Our target was a DUF2141 domain-containing protein from Xanthomonadaceae, with this sequence: MHRFARRAFLLSSLLATTTVGAQAAELTVVLHDVRAQAGLIKIALVDSQEGWEGKAAPVQATGAPPSGGQATFVFEDLKPGAYAVLVTHDENGNGKLDSNMIGMPIEAYGFSNNPRVMRKPTWDEARIEVGADDAAIDITLR

Our starting design was a helical minibinder of 63 residues: MEEEIEEIRELVYSKLGEEGKERFEKSLAELDRYIEENGISDEKADELYSFLLFMFWLYVFLN

Co-folded model of the target and the binder:
């Protein structure tokens, strides 16, 4: 008669230290009304009037092909301050601004704050404030 | 409006070169023709030009 029934002691002292932006915030941007499932979505983040005017580079920029009626982008390591987001969707992937038969550009676009203007929005119209906490915004493509 | 058109023409040329300028001029010419042929009111025409200029600005900025 022999009895052994010692389960190995499971050490689960592994601490996965996840540091959530203690001095920096993330901005999550959710795009709505993605109307085409081809081409490339391009998105840029600016932090100044000069960036908005194209006189300075975006602080971050990225892109992705669409996947469904929404798309999500995350901008990490943001210091507190004013920002704006610019989006276009090159729906046929040709890298060129498409126009209809009357010369009007037809690519989808969007901006932070969803300004409802038929002109270039101003920096003040598009800007948002990012504080110390993570933030999220919704942009509806038009 | 013509001053705004010149501003965008210069921006397109400086950022995208001759090919970009040619595309801009083609779009303008097509819109001009549409406006003329359809008797588009001045007010609506200004809206259409403003939107064309806005889209070219955005295209330059993201490309």
């Amino acid at each position: 008669m022999h009895r052994f029934a010692r389960r190995a002691f499971l050490l689960s002292s592994l601490l996965a230290t996840t540091t959530v932006g203690a001095q920096a915030a993330e901005l999550t941007v959710v795009l709505h009304d993605v109307r085409a499932q081809a081409g490339l979505i391009k998105i840029a983040l600016v932090d100044s009037q000069e960036g908005w005017e194209g006189k300075a580079a975006p602080v971050q920029a990225t892109g992705a092909p669409p996947s469904g009626g929404q798309a999500t982008f995350v901008f990490e390591d943001l210091k507190p301050g004013a920002y704006a987001v610019l989006v276009t969707h090159d729906e046929n992937g040709n890298g060129k601004l498409d126009s209809n038969m009357i010369g009007m550009p037809i690519e989808a676009y969007g901006f932070s704050n969803n300004p409802r203007v038929m002109r270039k929005p101003t920096w003040d119209e598009a800007r948002i404030e990012v504080g110390a906490d993570d933030a999220a915004i919704d942009i509806t493509l038009r | 409006m013509e001053e705004e058109i010149e501003e965008i023409r210069e921006l397109v040329y400086s950022k995208l070169g001759e090919e970009g300028k040619e595309r801009f001029e083609k779009s303008l010419a097509e819109l001009d023709r549409y406006i003329e042929e359809n008797g588009i009111s001045d007010e609506k025409a200004d809206e259409l030009y403003s939107f064309l200029l806005f889209m070219f600005w955005l295209y330059v900025f993201l490309n």

The site on the target spanned strands carrying K42, L86, T88, Y109 and F111, a short helix around W52, and loops that included L97, I102 and M118 through P121. All the structures and effects here were computed, and none was measured in an experiment. Every mutation was in the binder.

Trial 1 made Y34→A in the second helix. The starting design had no reliable placement on the target, so the tyrosine had no contacts to assign. Predicted binding stayed about the same. The alanine found no steady partner, and the start remained the running best.

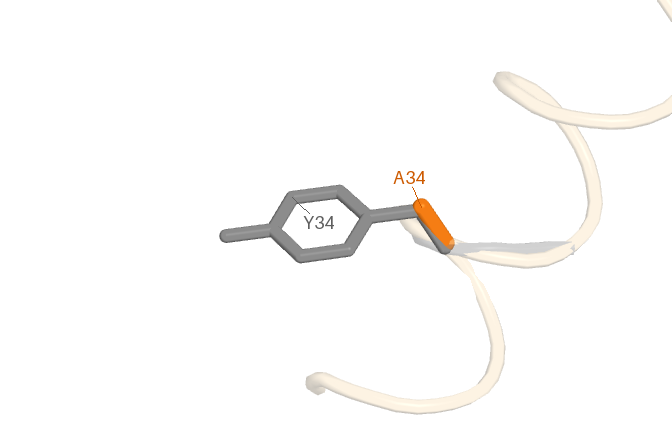
Y34→A, with the old binder laid onto the new pose, the old side chain gray and the new one orange; target residues, blue in close-ups, were too distant to draw. Here and below, any dashes link polar atoms that lie close in one sampled model; the description keeps to bonds found in a majority of the models.

Trial 2 combined S27→A in the second helix with S50→A and L52→F in the third, again with no defined contacts beforehand. This variant was expected to bind no better and no worse. It still lacked a dependable pose and was set aside.

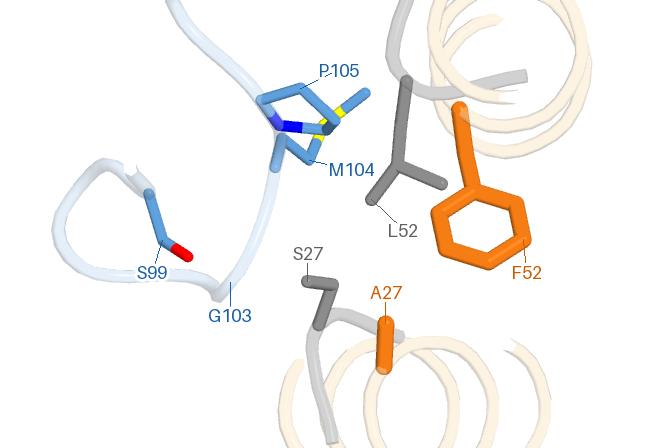
L52→F and S27→A, with target residues S99, G103, M104 and P105.

Trial 3 brought E30→D, F54→I and M55→Q to the same unplaced start. Together they were predicted to improve binding greatly. I54 now rested against the target's Y109, R119 and K120, Q55 hydrogen-bonded to the backbone of target E107, and D30 made no lasting contact. That suggested the third-helix pair mattered most, though neither was isolated. All three mutations entered the running best.

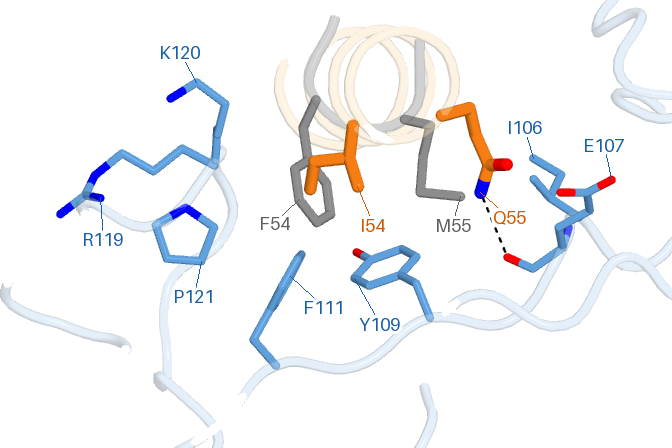
F54→I and M55→Q, with target residues including E107, Y109, R119 and K120.

Trial 4 made K26→L, F51→I and W57→V. K26 had no regular partner, and F51 lay against target Y109. W57 sat among the target's W52, L86, F111, K120 and P121, hydrogen-bonding to the W52 backbone. The result was expected to be a much weaker binder. I51 met target M104 and M118, while V57 kept only K120. Losing the large indole was a plausible cause, since valine could neither fill that space nor donate the bond.

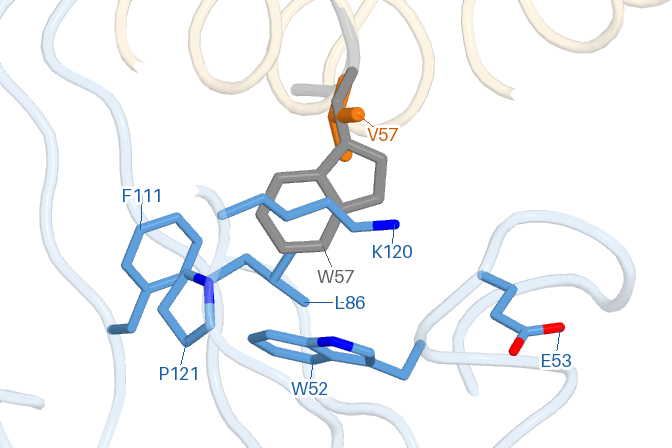
W57→V, with target residues including W52, L86, F111, K120 and P121.

Trial 5 tested D30→E alone, where the aspartate had no steady contact. The prediction was essentially unchanged. The longer glutamate reached target I102 and hydrogen-bonded to the G103 backbone, so added contacts did not guarantee a gain. D30 stayed.

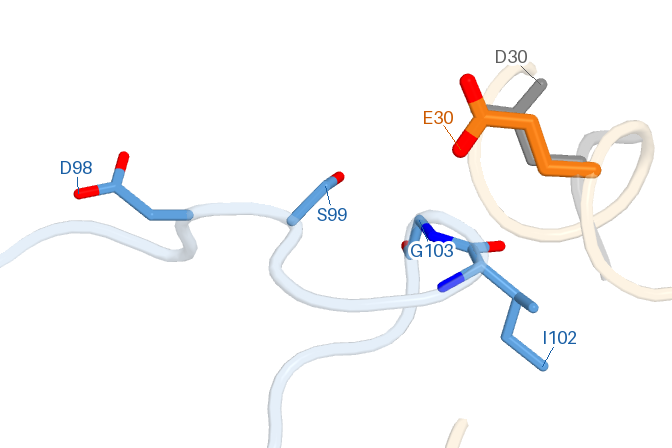
D30→E, with target residues D98, S99, I102 and G103.

In trial 6 we had K21→R, F51→E and Q55→L. K21 made no stable contact, F51 touched target Y109, and Q55 bonded to the target's E107 backbone. This set was predicted to impair binding. E51 hydrogen-bonded to Y109, and L55 leaned on target P105, E107 and Y109. Partly burying a charge or losing the glutamine's polar group may have outweighed the new contacts.

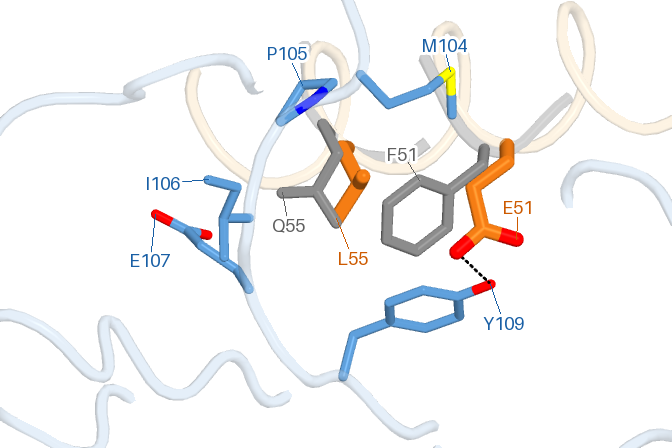
Q55→L and F51→E, with target residues M104 through E107 and Y109.

Trial 7 made L11→I, D30→N and S50→T. L11, in the first helix, grazed target E53 and G54, D30 had no fixed partner, and S50 hydrogen-bonded to the backbone of target M118. Predicted binding was severely impaired. No trustworthy pose remained, so contacts could not explain why such conservative changes cost so much.

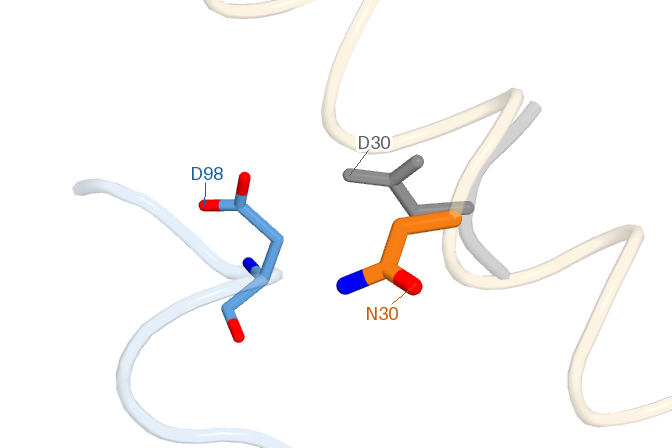
D30→N, with the variant laid onto the earlier pose beside target D98.

Trial 8 took Q55→L by itself, replacing the amide that bonded to target E107. We were left with a variant expected to be a far weaker binder. Leucine touched target L97, P105 and E107, but its side chain could form no hydrogen bond. Exposed target backbone here probably suited a polar neighbor. The milder loss in trial 6 suggested that its other mutations had partly compensated.

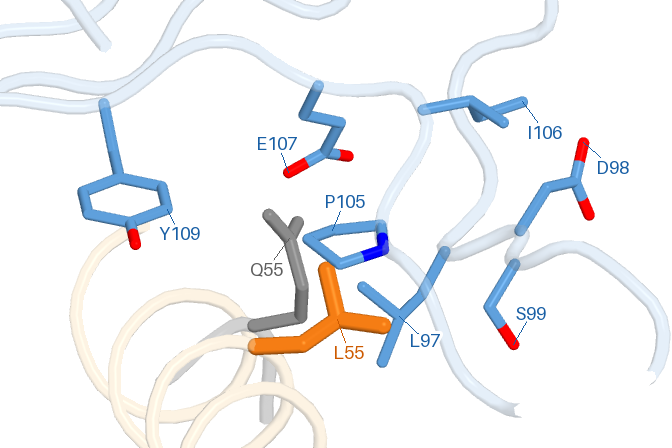
Q55→L, with target residues including L97, P105 and E107.

Trial 9 introduced K15→W, V60→W and N63→Y. K15 had rested on target K55, V60 had brushed target G54, and the terminal N63 had hydrogen-bonded to target K42. The three were predicted to impair binding. Both tryptophans lay by G54, while Y63 reached the target's T88, D90, G95 and K96 and bonded to E107. Perhaps the added bulk did not repay the lost lysine contacts.

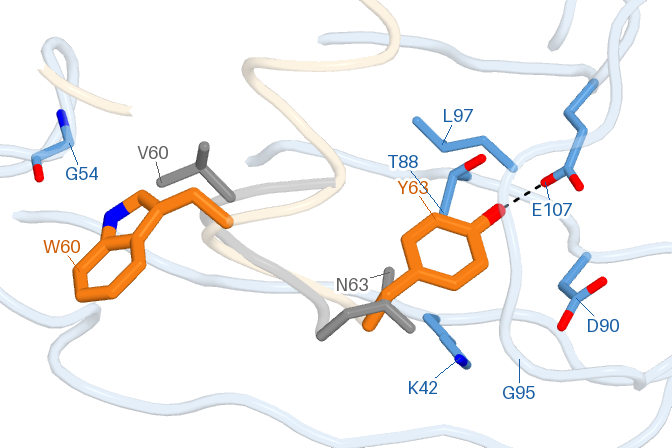
N63→Y and V60→W, with target residues including K42, G54, T88 and E107.

Trial 10 made R23→T, V60→L and L62→W. R23 and V60 only skimmed target K96 and G54, respectively. L62 lay against the target's K42, I43, A44 and T88, with a backbone bond to K42. Expected binding hardly moved. W62 added target L86 and a hydrogen bond to T88, but the binder's F61 lost target G51 and W52, possibly an even trade. The running best stood.

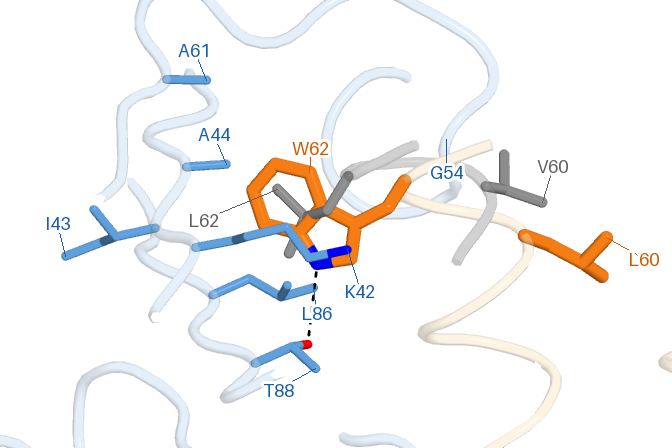
L62→W and V60→L, with target residues including K42, G54, L86 and T88.

Trial 11 combined E7→V, D30→H and L58→V. E7 had formed a salt bridge with target K120, D30 had no consistent contact, and L58 had covered target L86, Y109 and F111. A weaker binder was predicted. The pose changed, leaving V7 without a partner, H30 bonded to target Q60, and V58 just reaching target G54. Losing the salt bridge or the leucine's packing may have loosened the earlier arrangement.

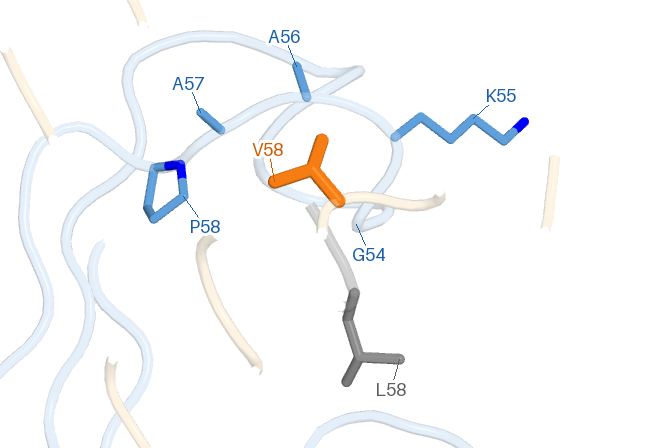
L58→V, with the old binder laid onto the new pose beside target residues G54 through P58.

Trial 12 made R23→I, I54→L and W57→H. R23 had grazed target K96, I54 had met target Y109, R119 and K120, and W57 had filled the space between target W52 and P121. These mutations were predicted to impair binding sharply, and the binder could no longer be placed reliably. As in trial 4, the missing tryptophan was a suspect, though it never changed alone.

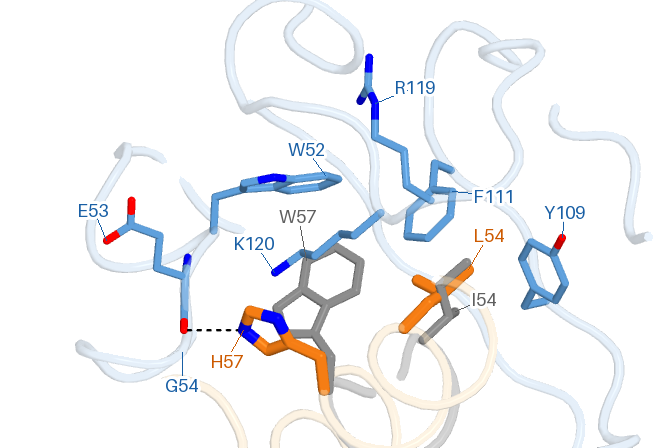
W57→H and I54→L, with target residues including W52, Y109, F111 and K120.

Trial 13 was the single mutation L58→M, at the leucine covering target L86, Y109 and F111. The variant was expected to be a weaker binder. Methionine touched target L86 and V87 but left both aromatic rings, suggesting that leucine's branched shape fitted this patch better.

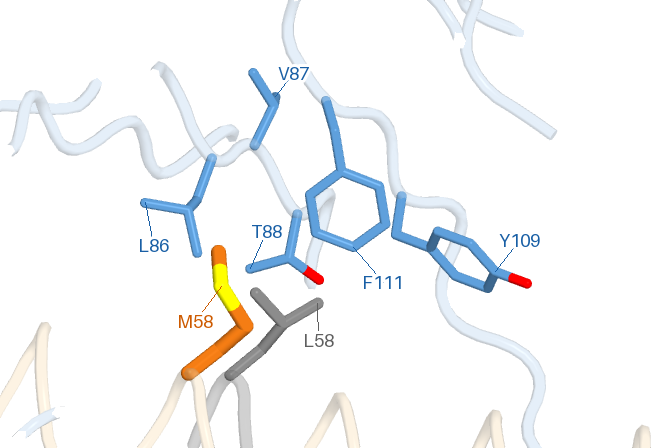
L58→M, with target residues L86, V87, T88, Y109 and F111.

Trial 14 made L62→S, where leucine had contacted target K42, I43, A44 and T88. This was predicted to improve binding, and S62 joined the running best. Serine touched only K42, while the binder's L58 gained target T88. A smaller side chain may have let the helix settle against the strands.

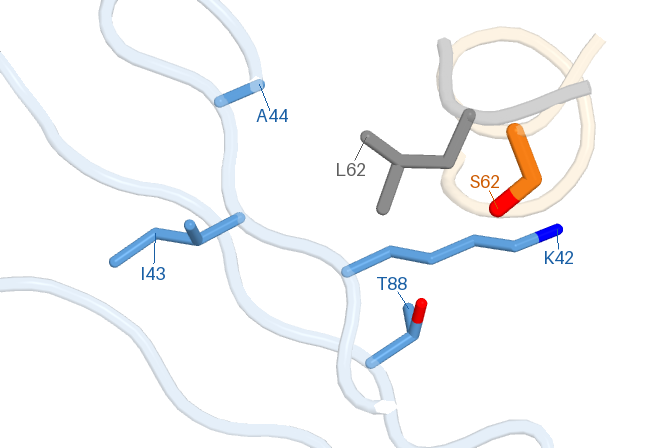
L62→S, with target residues K42, I43, A44 and T88.

Trial 15 combined R23→V, I54→L and F61→M. In the running best, R23 now touched target L97 and bonded to its backbone. I54 met target Y109, R119 and K120, and F61 met target G51, G54, P58 and L86. The variant was expected to be a stronger binder, and all three mutations were kept. V23 lay on target L97 and S99, L54 retained Y109 and R119, and M61 fitted against target W52, G54 and L86. Better nonpolar fit may have helped, along with hydrogen bonds from S62 and N63 to target K42. Q55 lost its bond to E107, so that bond was apparently dispensable here.

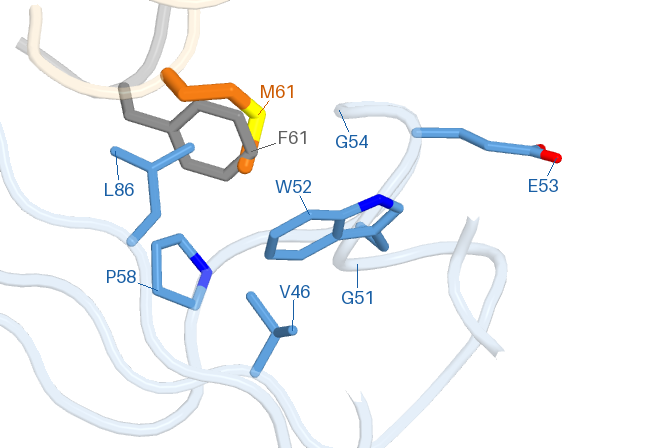
F61→M, with target residues including G51, W52, G54, P58 and L86.

Trial 16 made L11→M, D30→L and L54→I. By now L11 rested on target G54, D30 on target I102, and L54 on target Y109 and R119. The prediction was a much weaker binder, with no dependable pose to explain it. Isoleucine had served at 54 earlier, which tentatively pointed to the other two mutations.

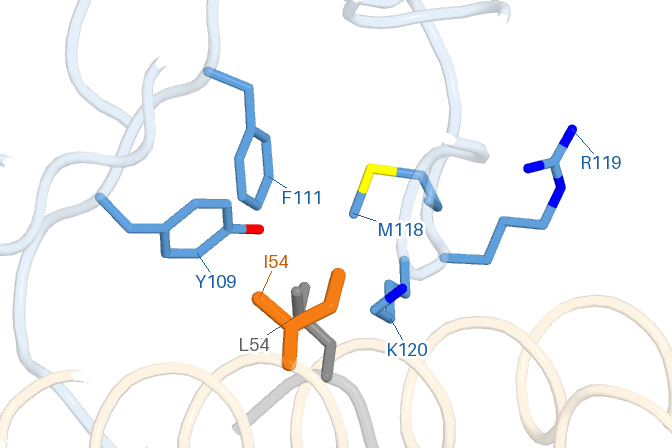
L54→I, with target residues Y109, F111, M118, R119 and K120.

The best design overall came from trial 15 and was expected to be a far stronger binder than the start. It carried R23→V, E30→D, F54→L, M55→Q, F61→M and L62→S: MEEEIEEIRELVYSKLGEEGKEVFEKSLADLDRYIEENGISDEKADELYSFLLLQFWLYVMSN

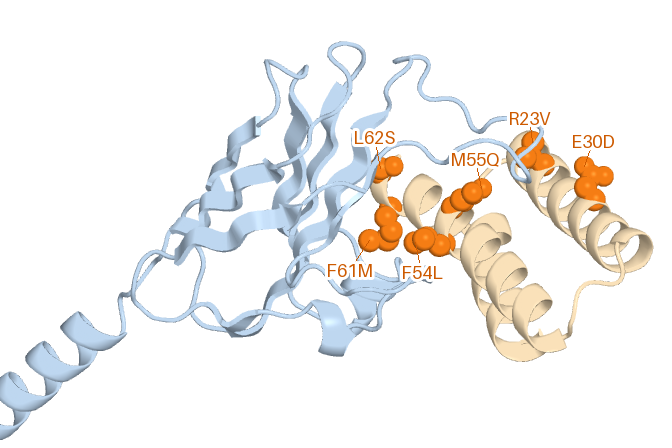
The whole complex, with the target pale blue, the binder pale orange, and side chains differing from the start as orange spheres.

So what did this target want? The predictions favored an interface carried by the binder's third helix, with tryptophan at 57 beside target W52, leucine at 58 over target L86, Y109 and F111, and leucine or isoleucine at 54. They favored polar glutamine at 55, small serine at 62 and, as part of a group, methionine at 61 and valine at 23. In the best model, the binder's aromatic F51, F56 and Y59 covered the target's loops, and N63 bonded to target K42.

The predictions argued against leucine at 55 and methionine at 58, each tested alone. Less directly, they argued against shrinking 57 or 58, changing 11 and 30 together, and adding large aromatics at 15, 60 and 63 at once. At this site, shape and well-placed polarity seemed to count for more than extra contacts.